# Refining an antibody Fv against toxin RelE3

The target is toxin RelE3 from Gammaproteobacteria, possibly a single domain of it: MATVVYSARALDHLEQAFAFLRRENPRAARESVVAIRSAATLLAAHPLAGRRLHGDIRELVISFGQTGYVALYRFVPARQEIRILAIRHQRELHYRP

The starting antibody Fv is: VH: QVQLVQSGAEVKKPGSSVKVSCKASGGSISNEGISWVRQAPGQGLEWMGWIFPVFGIANYAQKFQGRVIITADESSNTAYMELNSLKSEDTAVYYCAKKLVVPSPRTPGGSLVGFDIWGQGTMVTVSS VL: DIVLTQTPLSLPVSLGDQASISCRSSQSLVDDDGDSRLHWYLQKPGQSPKLLIYKASNRASGVPDRFSGSGSGTDFTLKISRVEAEDLGVYFCSQDLSRRVTTFGAGTKLELK

Modelled complex:
């Protein structure tokens, strides 16, 4: 199974997204924790599960309740690593590397 | 207001380990994360690492990678810092700290800046 | 790694003096919002650090208006318009541009002549 690693930028995005959910919908915030952990397990077992965007960059939608996140990641086969590059709430229309 | 209360001073021998606790009251440690900062006698501040407790994700300064383990127990509202293979240069006061949340135009839940809440510090002395 | 260089390392003053402390960053500290993520702390003897200024120029709650911060990008200044006895101690600048990795300057000791 591959190891999941978060970039500093992805951790900033995750922290900000969670702070937003906790304020607006505490139940959804708790559900997001389960969803993020489940998505990490999925990617560890199935590194190519996300939709290919460009080059080796992939996108995974992580749904919980009536909302979700979008994670940008790459799989590095030589190291068996899933590198989470960015995380945004589903309502963002733009990807920013 | 959140307060951070740390475990008491410790005297350790070289080669041993220390585990310092940081208990929050008046708020949850899950909200913004907990950092650990140390200060050797007469010296400046040195950031050691951080944990985002709700996800269990920790990040460490390169200097401490492999020797430090930062954890959290949400049920007891407590963060922990364990430093292994202690040396005399690890003699320091160890602080836990929590970031300030301020309004942000791009972050509806607020932005995390600086450390506005600090524990009282835990003196760890490493001597033969 | 982002390095913060404080000057001076020691600043002897008389009560009532103005004091000025500089912090220079090895890289720009401007974040996505256009704010400079440079913060100032005071540590009095035997105490934990206390946040004075966040994002270069914003005073933290309860900080007197004799403290002011200025600068952006790489060059920052903390000024104390009229030094009082409770202002003595060590001042640190810090940065958290990536928001979860923090570095500190070496400190500036404000002390009586």
């Amino acid at each position: 199974m591959a190891t999941v690693v978060y970039s500093a930028r992805a951790l900033d995005h995750l922290e900000q997204a969670f702070a937003f959910l906790r304020r607006e919908n505490p139940r959804a915030a708790r559900e997001s924790v389960v969803a993020i952990r489940s998505a990490a397990t999925l990617l560890a077992a199935h590194p190519l599960a996300g939709r290919r965007l460009h080059g080796d960059i992939r996108e995974l939608v992580i749904s919980f309740g009536q909302t979700g996140y979008v994670a940008l990641y790459r799989f590095v086969p030589a190291r068996q690593e899933i590198r989470i590059l960015a995380i945004r709430h589903q309502r963002e229309l733009h990807y920013r590397p | 207001q959140v307060q951070l209360v740390q475990s008491g001073a410790e005297v350790k021998k070289p080669g041993s380990s220390v585990k310092v606790s940081c208990k929050a009251s008046g708020g949850s440690i899950s909200n913004e994360g907990i950092s650990w900062v140390r200060q050797a006698p007469g010296q400046g501040l040195e950031w050691m690492g951080w944990i985002f407790p709700v996800f269990g994700i920790a990040n460490y300064a390169q200097k401490f990678q492999g020797r430090v383990i930062i954890t959290a127990d949400e049920s007891s509202n407590t963060a922990y810092m364990e430093l292994n293979s202690l040396k005399s240069e690890d003699t320091a006061v160890y602080y836990c700290a929590k970031k300030l949340v301020v309004p942000s135009p791009r972050t509806p839940g607020g932005s995390l800046v600086g450390f506005d809440i600090w524990g009282q510090g835990t003196m760890v002395t490493v001597s033969s | 790694d982002i390095v913060l260089t404080q000057t001076p390392l020691s600043l002897p003053v008389s009560l009532g003096d103005q004091a000025s402390i500089s912090c220079r960053s090895s890289q720009s500290l401007v974040d996505d919002d256009g704010d400079s993520r440079l913060h100032w702390y005071l540590q009095k003897p035997g105490q934990s650090p206390k946040l004075l200024i966040y994002k270069a120029s914003n005073r933290a709650s309860g900080v007197p208006d004799r403290f002011s911060g200025s600068g952006s990008g790489t060059d920052f200044t903390l000024k104390i318009s009229r030094v009082e006895a409770e202002d003595l101690g060590v001042y640190f600048c810090s940065q958290d541009l990536s928001r979860r990795v923090t570095t500190f300057g070496a400190g500036t000791k404000l002390e009586l002549k």

The site is mostly helical. One helix presents Leu11, Leu14 and Phe18 among the charged Asp12, Glu15, Arg22 and Arg23, with Val33 and Ile36 on a neighboring helical stretch and Tyr6 on a strand. At the start, CDR-H2 covers the nonpolar residues, CDR-H1 meets Arg22, CDR-H3 lies along Glu15, Gln16 and Phe20, and CDR-L3 reaches Leu11 and Asp12.

Antibody residues are labeled heavy or light and numbered sequentially along each chain; unlabeled residues belong to the target. Each candidate is compared with the parent sequence, the best design up to that point. All structures and binding outcomes here are computational predictions, and none comes from an assay.

## 1. Heavy F55W and T107G

Heavy F55W with heavy T107G is predicted to diminish binding, and both are dropped. In the parent sequence, heavy Phe55 nestles among Leu14, Phe18, Val33 and Ile36, while heavy Thr107 rests against Gln16. The candidate yields no reliable bound structure. Tryptophan may be too bulky, or glycine may loosen CDR-H3, but the two effects cannot be separated.

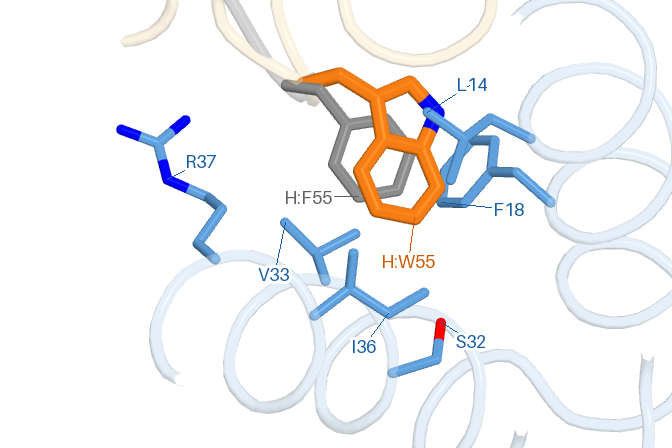
Heavy F55W near Leu14, Phe18, Val33 and Ile36, with the old side chain gray, the new one orange and target residues blue. Only one of the repeated predictions is pictured each time, with dashes for its possible hydrogen bonds; the description keeps to bonds found in a majority of the models.

## 2. Heavy G110M

Heavy G110M is predicted to boost binding and enters the parent sequence. Glycine makes no lasting contact here, whereas methionine lies across Ala19, Phe20 and Arg23. Its flexible, nonpolar side chain plausibly covers helix surface that was left bare. Nearby, heavy Thr107 lets go of Gln16, but heavy Pro108 and heavy Leu112 both reach it, and the proline also meets Ala17.

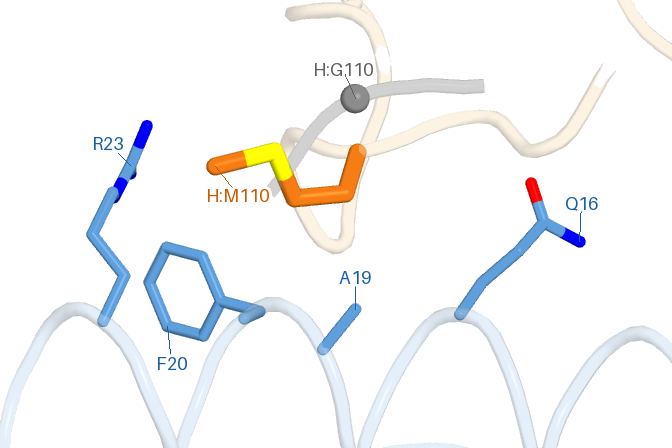
Heavy G110M with Gln16, Ala19, Phe20 and Arg23.

## 3. Heavy N31D

Heavy N31D is predicted to be tolerated, without benefit, so the parent sequence stands. Heavy Asn31 touches Arg22 and hydrogen bonds to it through the backbone; aspartate trades that bond for a salt bridge. Heavy Glu32 already pairs with this arginine, so a second acid may add little.

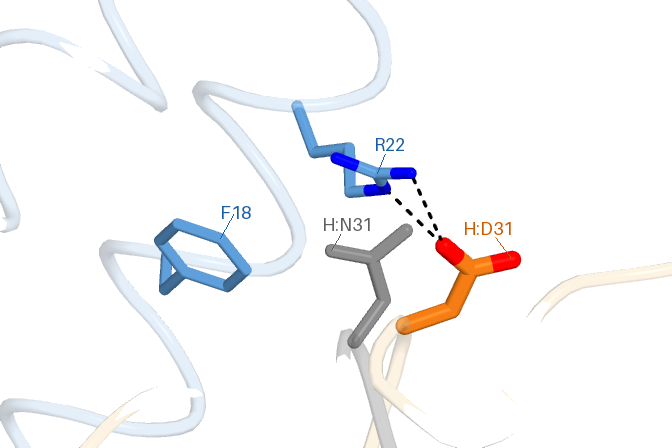
Heavy N31D beside Phe18 and Arg22.

## 4. Heavy F55M

With heavy F55M the predicted effect is neutral, and phenylalanine stays. Methionine keeps the contacts with Leu14 and Ile36 but gives up Phe18 and Val33. Elsewhere, heavy Glu32 and heavy Val101 engage Arg23, which may offset the loss. A long, pliable nonpolar side chain appears able to stand in for the ring in this setting.

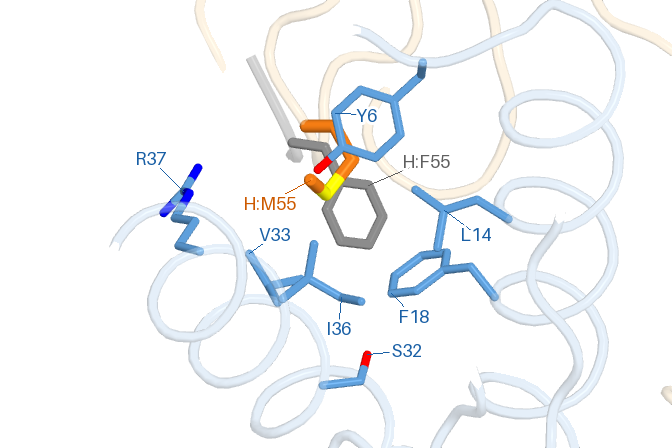
Heavy F55M among Leu14, Phe18, Val33 and Ile36.

## 5. Heavy T107A and light L97D

Heavy T107A with light L97D performs on a par with the parent sequence in silico, and neither is kept. Alanine settles against Glu92, which threonine only grazed. Light Leu97 brushes Asp12, while the aspartate replacing it finds no regular partner. Light Ser98 gains a backbone hydrogen bond with Arg9, and light Arg100 leaves Ala8. These exchanges at the rim seem to balance.

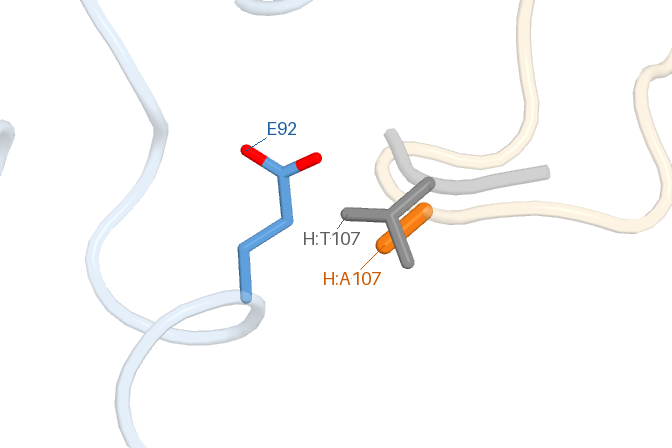
Heavy T107A next to Glu92.

## 6. Heavy N31F

The calculation favors heavy N31F, which is carried forward. Where asparagine engages only Arg22, phenylalanine spans Phe18, Arg22, Ala29, Arg30 and Val33. The ring probably fills a nonpolar hollow bordered by the hydrocarbon stems of the arginines, more than repaying the lost hydrogen bond. Heavy Val54 gives up Phe18, while heavy Phe55 now also reaches Arg37.

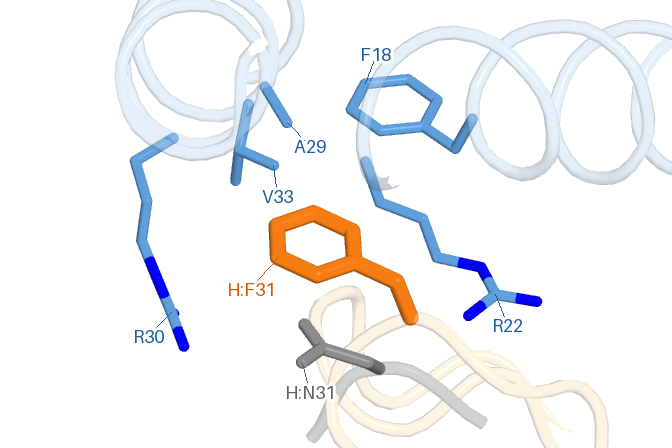
Heavy N31F with Phe18, Arg22, Ala29, Arg30 and Val33.

## 7. Light D32G and S98A

Light D32G with light S98A leaves predicted binding essentially unchanged, and the pair is set aside. Light Asp32 has no consistent partner, and glycine merely skims Pro97. Alanine at light position 98 grazes Asp12 just as serine does. Trimming these marginal side chains creates no firm contact, and light Arg99 slips off Asp12.

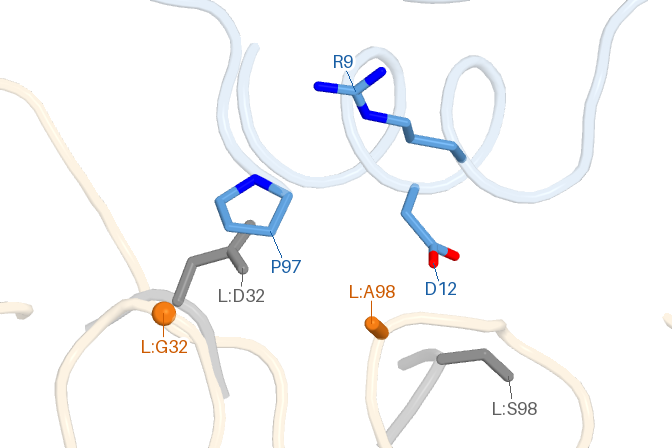
Light D32G and S98A with Arg9, Asp12 and Pro97.

## 8. Heavy V54Y and F55Y

Heavy V54Y with heavy F55Y is predicted to be severely damaging, and the parent sequence is retained. Heavy Val54 normally sits against Val33 and makes a backbone hydrogen bond to Arg37, next to the nonpolar cluster around heavy Phe55. No dependable complex emerges with the tyrosines. Crowding or a buried hydroxyl could be responsible, though neither mutation can be blamed individually.

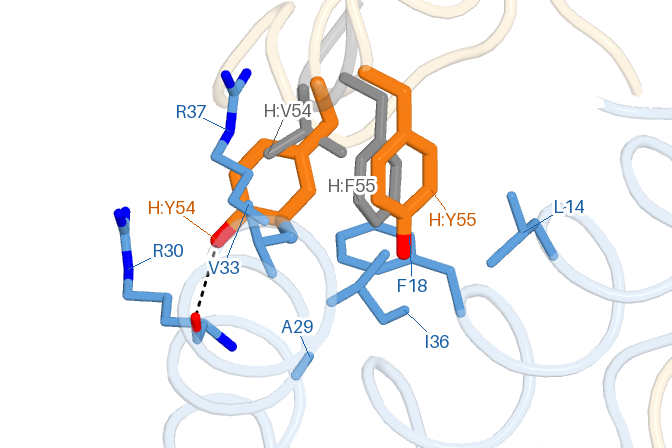
Heavy V54Y and F55Y near Leu14, Phe18, Val33, Ile36 and Arg37.

## 9. Heavy W50H

Heavy W50H underperforms in silico and is not adopted. Tryptophan leans on Leu11 and Glu15 and donates a hydrogen bond to the glutamate. Histidine keeps that bond but loses the close packing, and heavy Phe31, heavy Phe52 and heavy Phe55 each shed a contact. With these neighbors, the smaller ring seems to leave the interface looser, despite a new salt bridge from light Arg100 to Glu15.

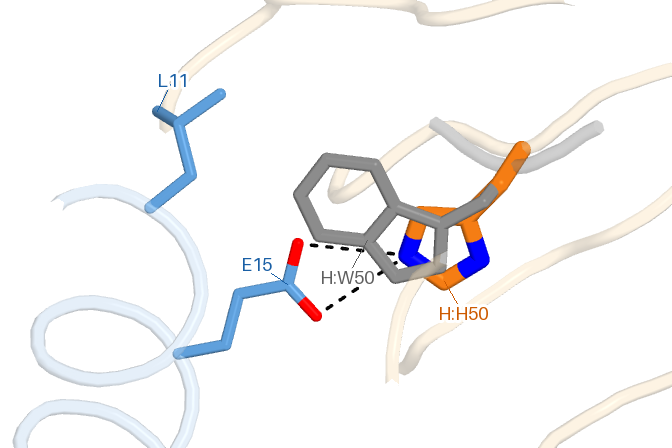
Heavy W50H beside Leu11 and Glu15.

## 10. Heavy I57W and G109L

For heavy I57W with heavy G109L the predicted effect is negative, so both are discarded. Tryptophan adds Leu14 to the Tyr6 and Leu11 contacts of isoleucine, and leucine reaches Phe20 and Glu92 where glycine had no partner. However, heavy Trp50 loses Leu11, and heavy Phe52 and heavy Phe55 lose Leu14. The added bulk may simply displace residues that were already well placed.

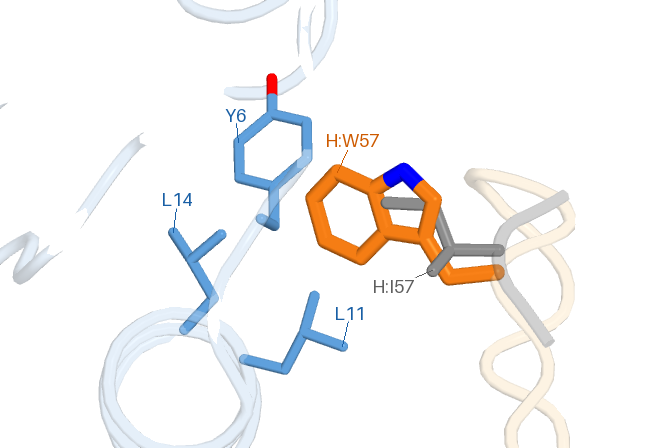
Heavy I57W with Tyr6, Leu11 and Leu14.

## 11. Heavy F31Q and L112E

Heavy F31Q with heavy L112E is strongly disfavored by the calculation, and neither is retained. Glutamine hydrogen bonds to Arg22 but abandons the rest of the hollow that phenylalanine occupies. Glutamate replaces a leucine resting on Glu15 and Gln16, placing like charges together, and heavy Trp50 loses its bond to Glu15. Both lost packing and repulsion are plausible causes.

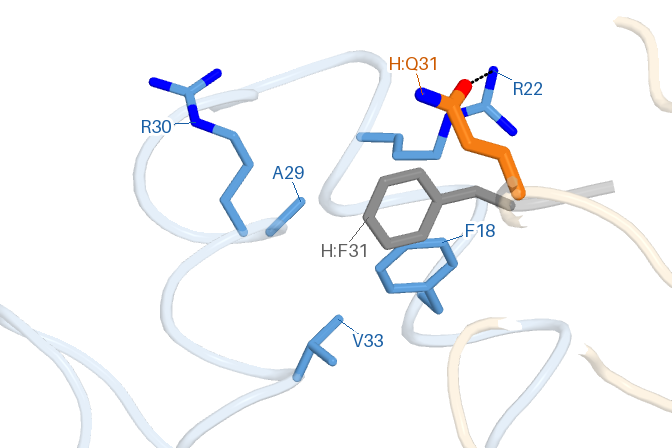
Heavy F31Q with Phe18, Arg22, Ala29, Arg30 and Val33.

## 12. Heavy F31Y

Heavy F31Y is predicted to be tolerated but brings no gain, so phenylalanine remains. Tyrosine preserves the contacts with Phe18, Arg22, Ala29 and Val33, missing only Arg30. This suggests that the aromatic ring is the useful feature and that a hydroxyl can be accommodated here.

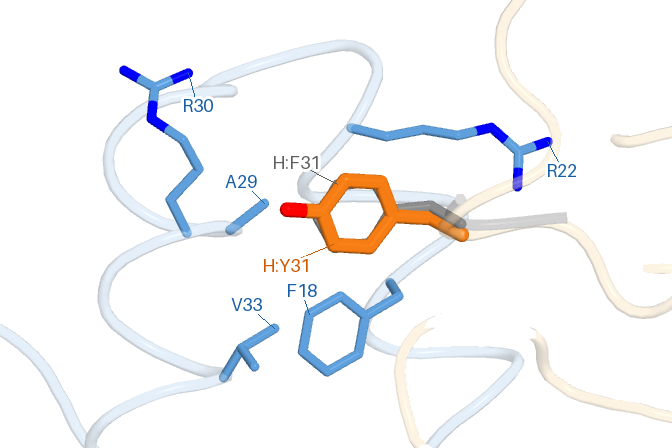
Heavy F31Y amid Phe18, Arg22, Ala29, Arg30 and Val33.

## 13. Heavy G33S and W50H

Heavy G33S with heavy W50H outperforms the parent sequence in silico, and both are carried forward. Glycine scarcely reaches Glu15, but serine sits against it and supplies a hydrogen bond. Histidine gives up tryptophan's hold on Glu15 while staying on Leu11, which heavy Phe52 now also touches.

Candidate 9 carries heavy W50H alone on the same parent sequence and fares worse, so serine makes the difference, probably by taking over Glu15. Whether it would also help beside tryptophan is untested.

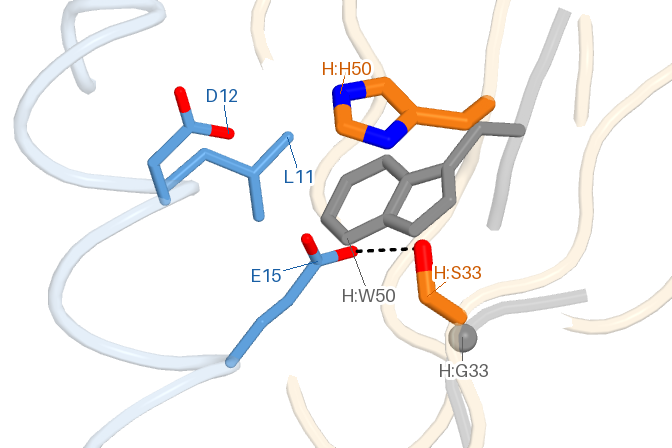
Heavy G33S and W50H with Leu11, Asp12 and Glu15.

## 14. Heavy A58I

Heavy A58I is predicted to diminish binding sharply and is rejected. Alanine makes only glancing contact with Leu11, and with isoleucine no trustworthy bound arrangement is found. So slight a contact does not explain the loss; the branched side chain might disturb the shape of CDR-H2.

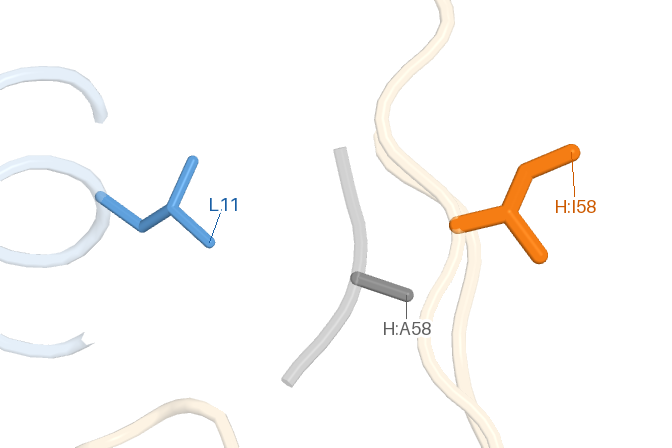
Heavy A58I near Leu11.

## 15. Heavy F31A

The predicted effect of heavy F31A is strongly negative, and the ring stays. Alanine touches Arg22 and bonds to it through the backbone, but cannot reach Phe18, Ala29, Arg30 or Val33. Heavy His50 and heavy Phe52 also come away from Leu11. As a lone mutation, this supports the inference that filling the hollow anchors the wider interface.

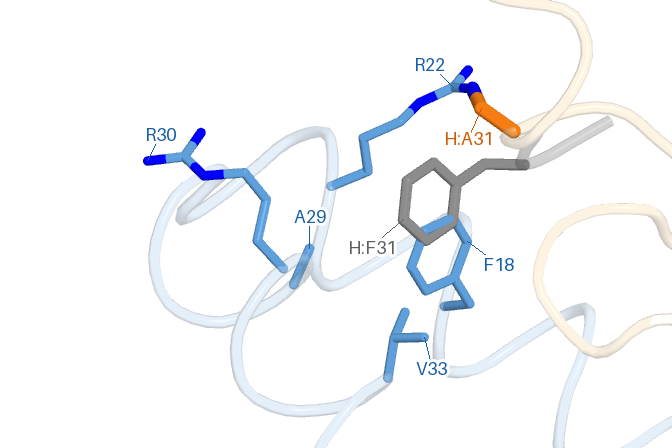
Heavy F31A with Phe18, Arg22, Ala29, Arg30 and Val33.

## 16. Heavy E32K

Heavy E32K underperforms by a wide margin in silico, leaving the parent sequence in place. Glutamate forms a salt bridge with Arg22, whereas lysine sets a positive charge beside it. Turning attraction into repulsion is the likely cause.

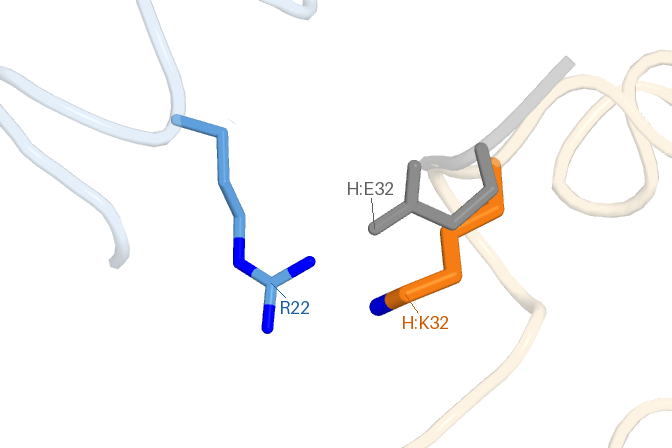
Heavy E32K beside Arg22.

## 17. Heavy F55L

The calculation heavily disfavors heavy F55L, and it is dropped. Leucine holds Leu14 and Phe18 but falls short of Val33, Ile36 and Arg37, and the bond from heavy Ser33 to Glu15 disappears. Methionine, tolerated in candidate 4, still reaches Ile36. Length may therefore matter as well as nonpolar character, although the two mutations have different parent sequences.

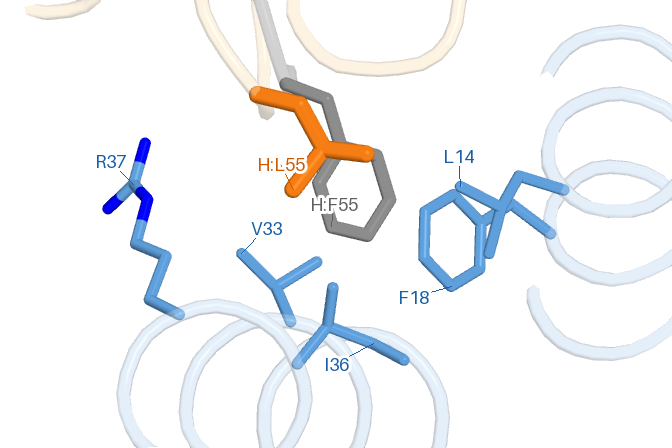
Heavy F55L with Leu14, Phe18, Val33, Ile36 and Arg37.

## 18. Light D32Q

Light D32Q is predicted to be advantageous and joins the parent sequence. Aspartate only brushes Pro97, while the longer, neutral glutamine lies against both Arg96 and Pro97 at the target's C-terminal end. Glycine brings no gain in candidate 7, albeit with a second mutation, so added reach is a likelier explanation than removal of the charge alone.

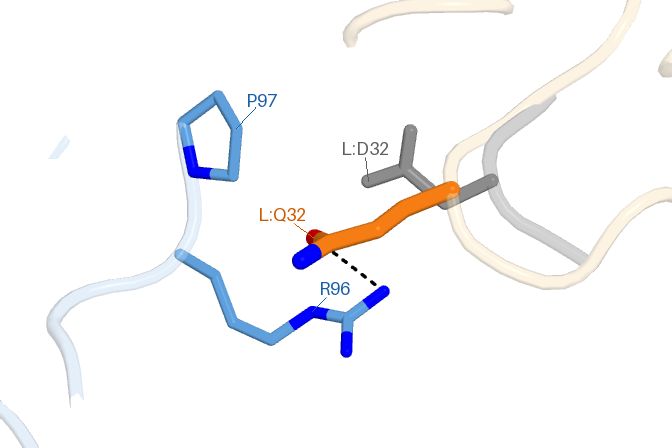
Light D32Q against Arg96 and Pro97.

## The resulting design

Candidate 18 is the best overall, combining heavy N31F, G33S, W50H and G110M with light D32Q. It is predicted to bind far better than the starting Fv, and its interface is modeled with confidence.

Its sequence is: VH: QVQLVQSGAEVKKPGSSVKVSCKASGGSISFESISWVRQAPGQGLEWMGHIFPVFGIANYAQKFQGRVIITADESSNTAYMELNSLKSEDTAVYYCAKKLVVPSPRTPGMSLVGFDIWGQGTMVTVSS VL: DIVLTQTPLSLPVSLGDQASISCRSSQSLVDQDGDSRLHWYLQKPGQSPKLLIYKASNRASGVPDRFSGSGSGTDFTLKISRVEAEDLGVYFCSQDLSRRVTTFGAGTKLELK

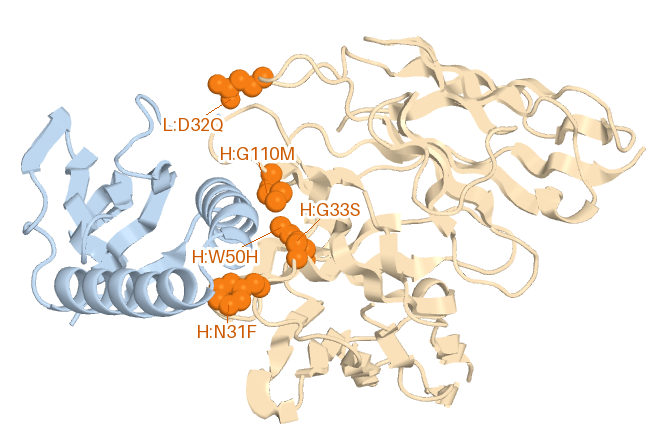
The whole final complex, with the target pale blue, the antibody pale orange and side chains that differ from the start as orange spheres.

## What RelE3 wants from a binder

The predictions favor thorough coverage of the nonpolar surface running from Leu11 and Leu14 through Phe18 to Val33 and Ile36. Heavy position 31 calls for an aromatic ring, either phenylalanine or tyrosine. Heavy position 55 suits phenylalanine, with methionine tolerated in an earlier background, and heavy Phe52, heavy Val54 and heavy Ile57 complete the cover. Methionine at heavy position 110 extends the packing over Ala19, Phe20 and Arg23.

Around this core, the calculations favor an acid at heavy position 32 for Arg22 and hydrogen bond donors for Glu15. In the final model both heavy Ser33 and heavy His50 bond to that glutamate, but the histidine is favored only together with the serine. Heavy Leu112 lies over Glu15, Gln16 and Ala19. At the rim, light Gln32 rests against the target's tail, light Asp33 pairs with Arg96, and light Arg99 and light Arg100 meet Asp12.

The predictions argue against a positive charge facing Arg22, a small side chain at heavy position 31, leucine at heavy position 55 and isoleucine at heavy position 58. Paired mutations also suggest caution with an acid beside Glu15 and with larger aromatics at heavy positions 54, 55 and 57. Added bulk is favored where it reaches uncovered surface without dislodging its neighbors.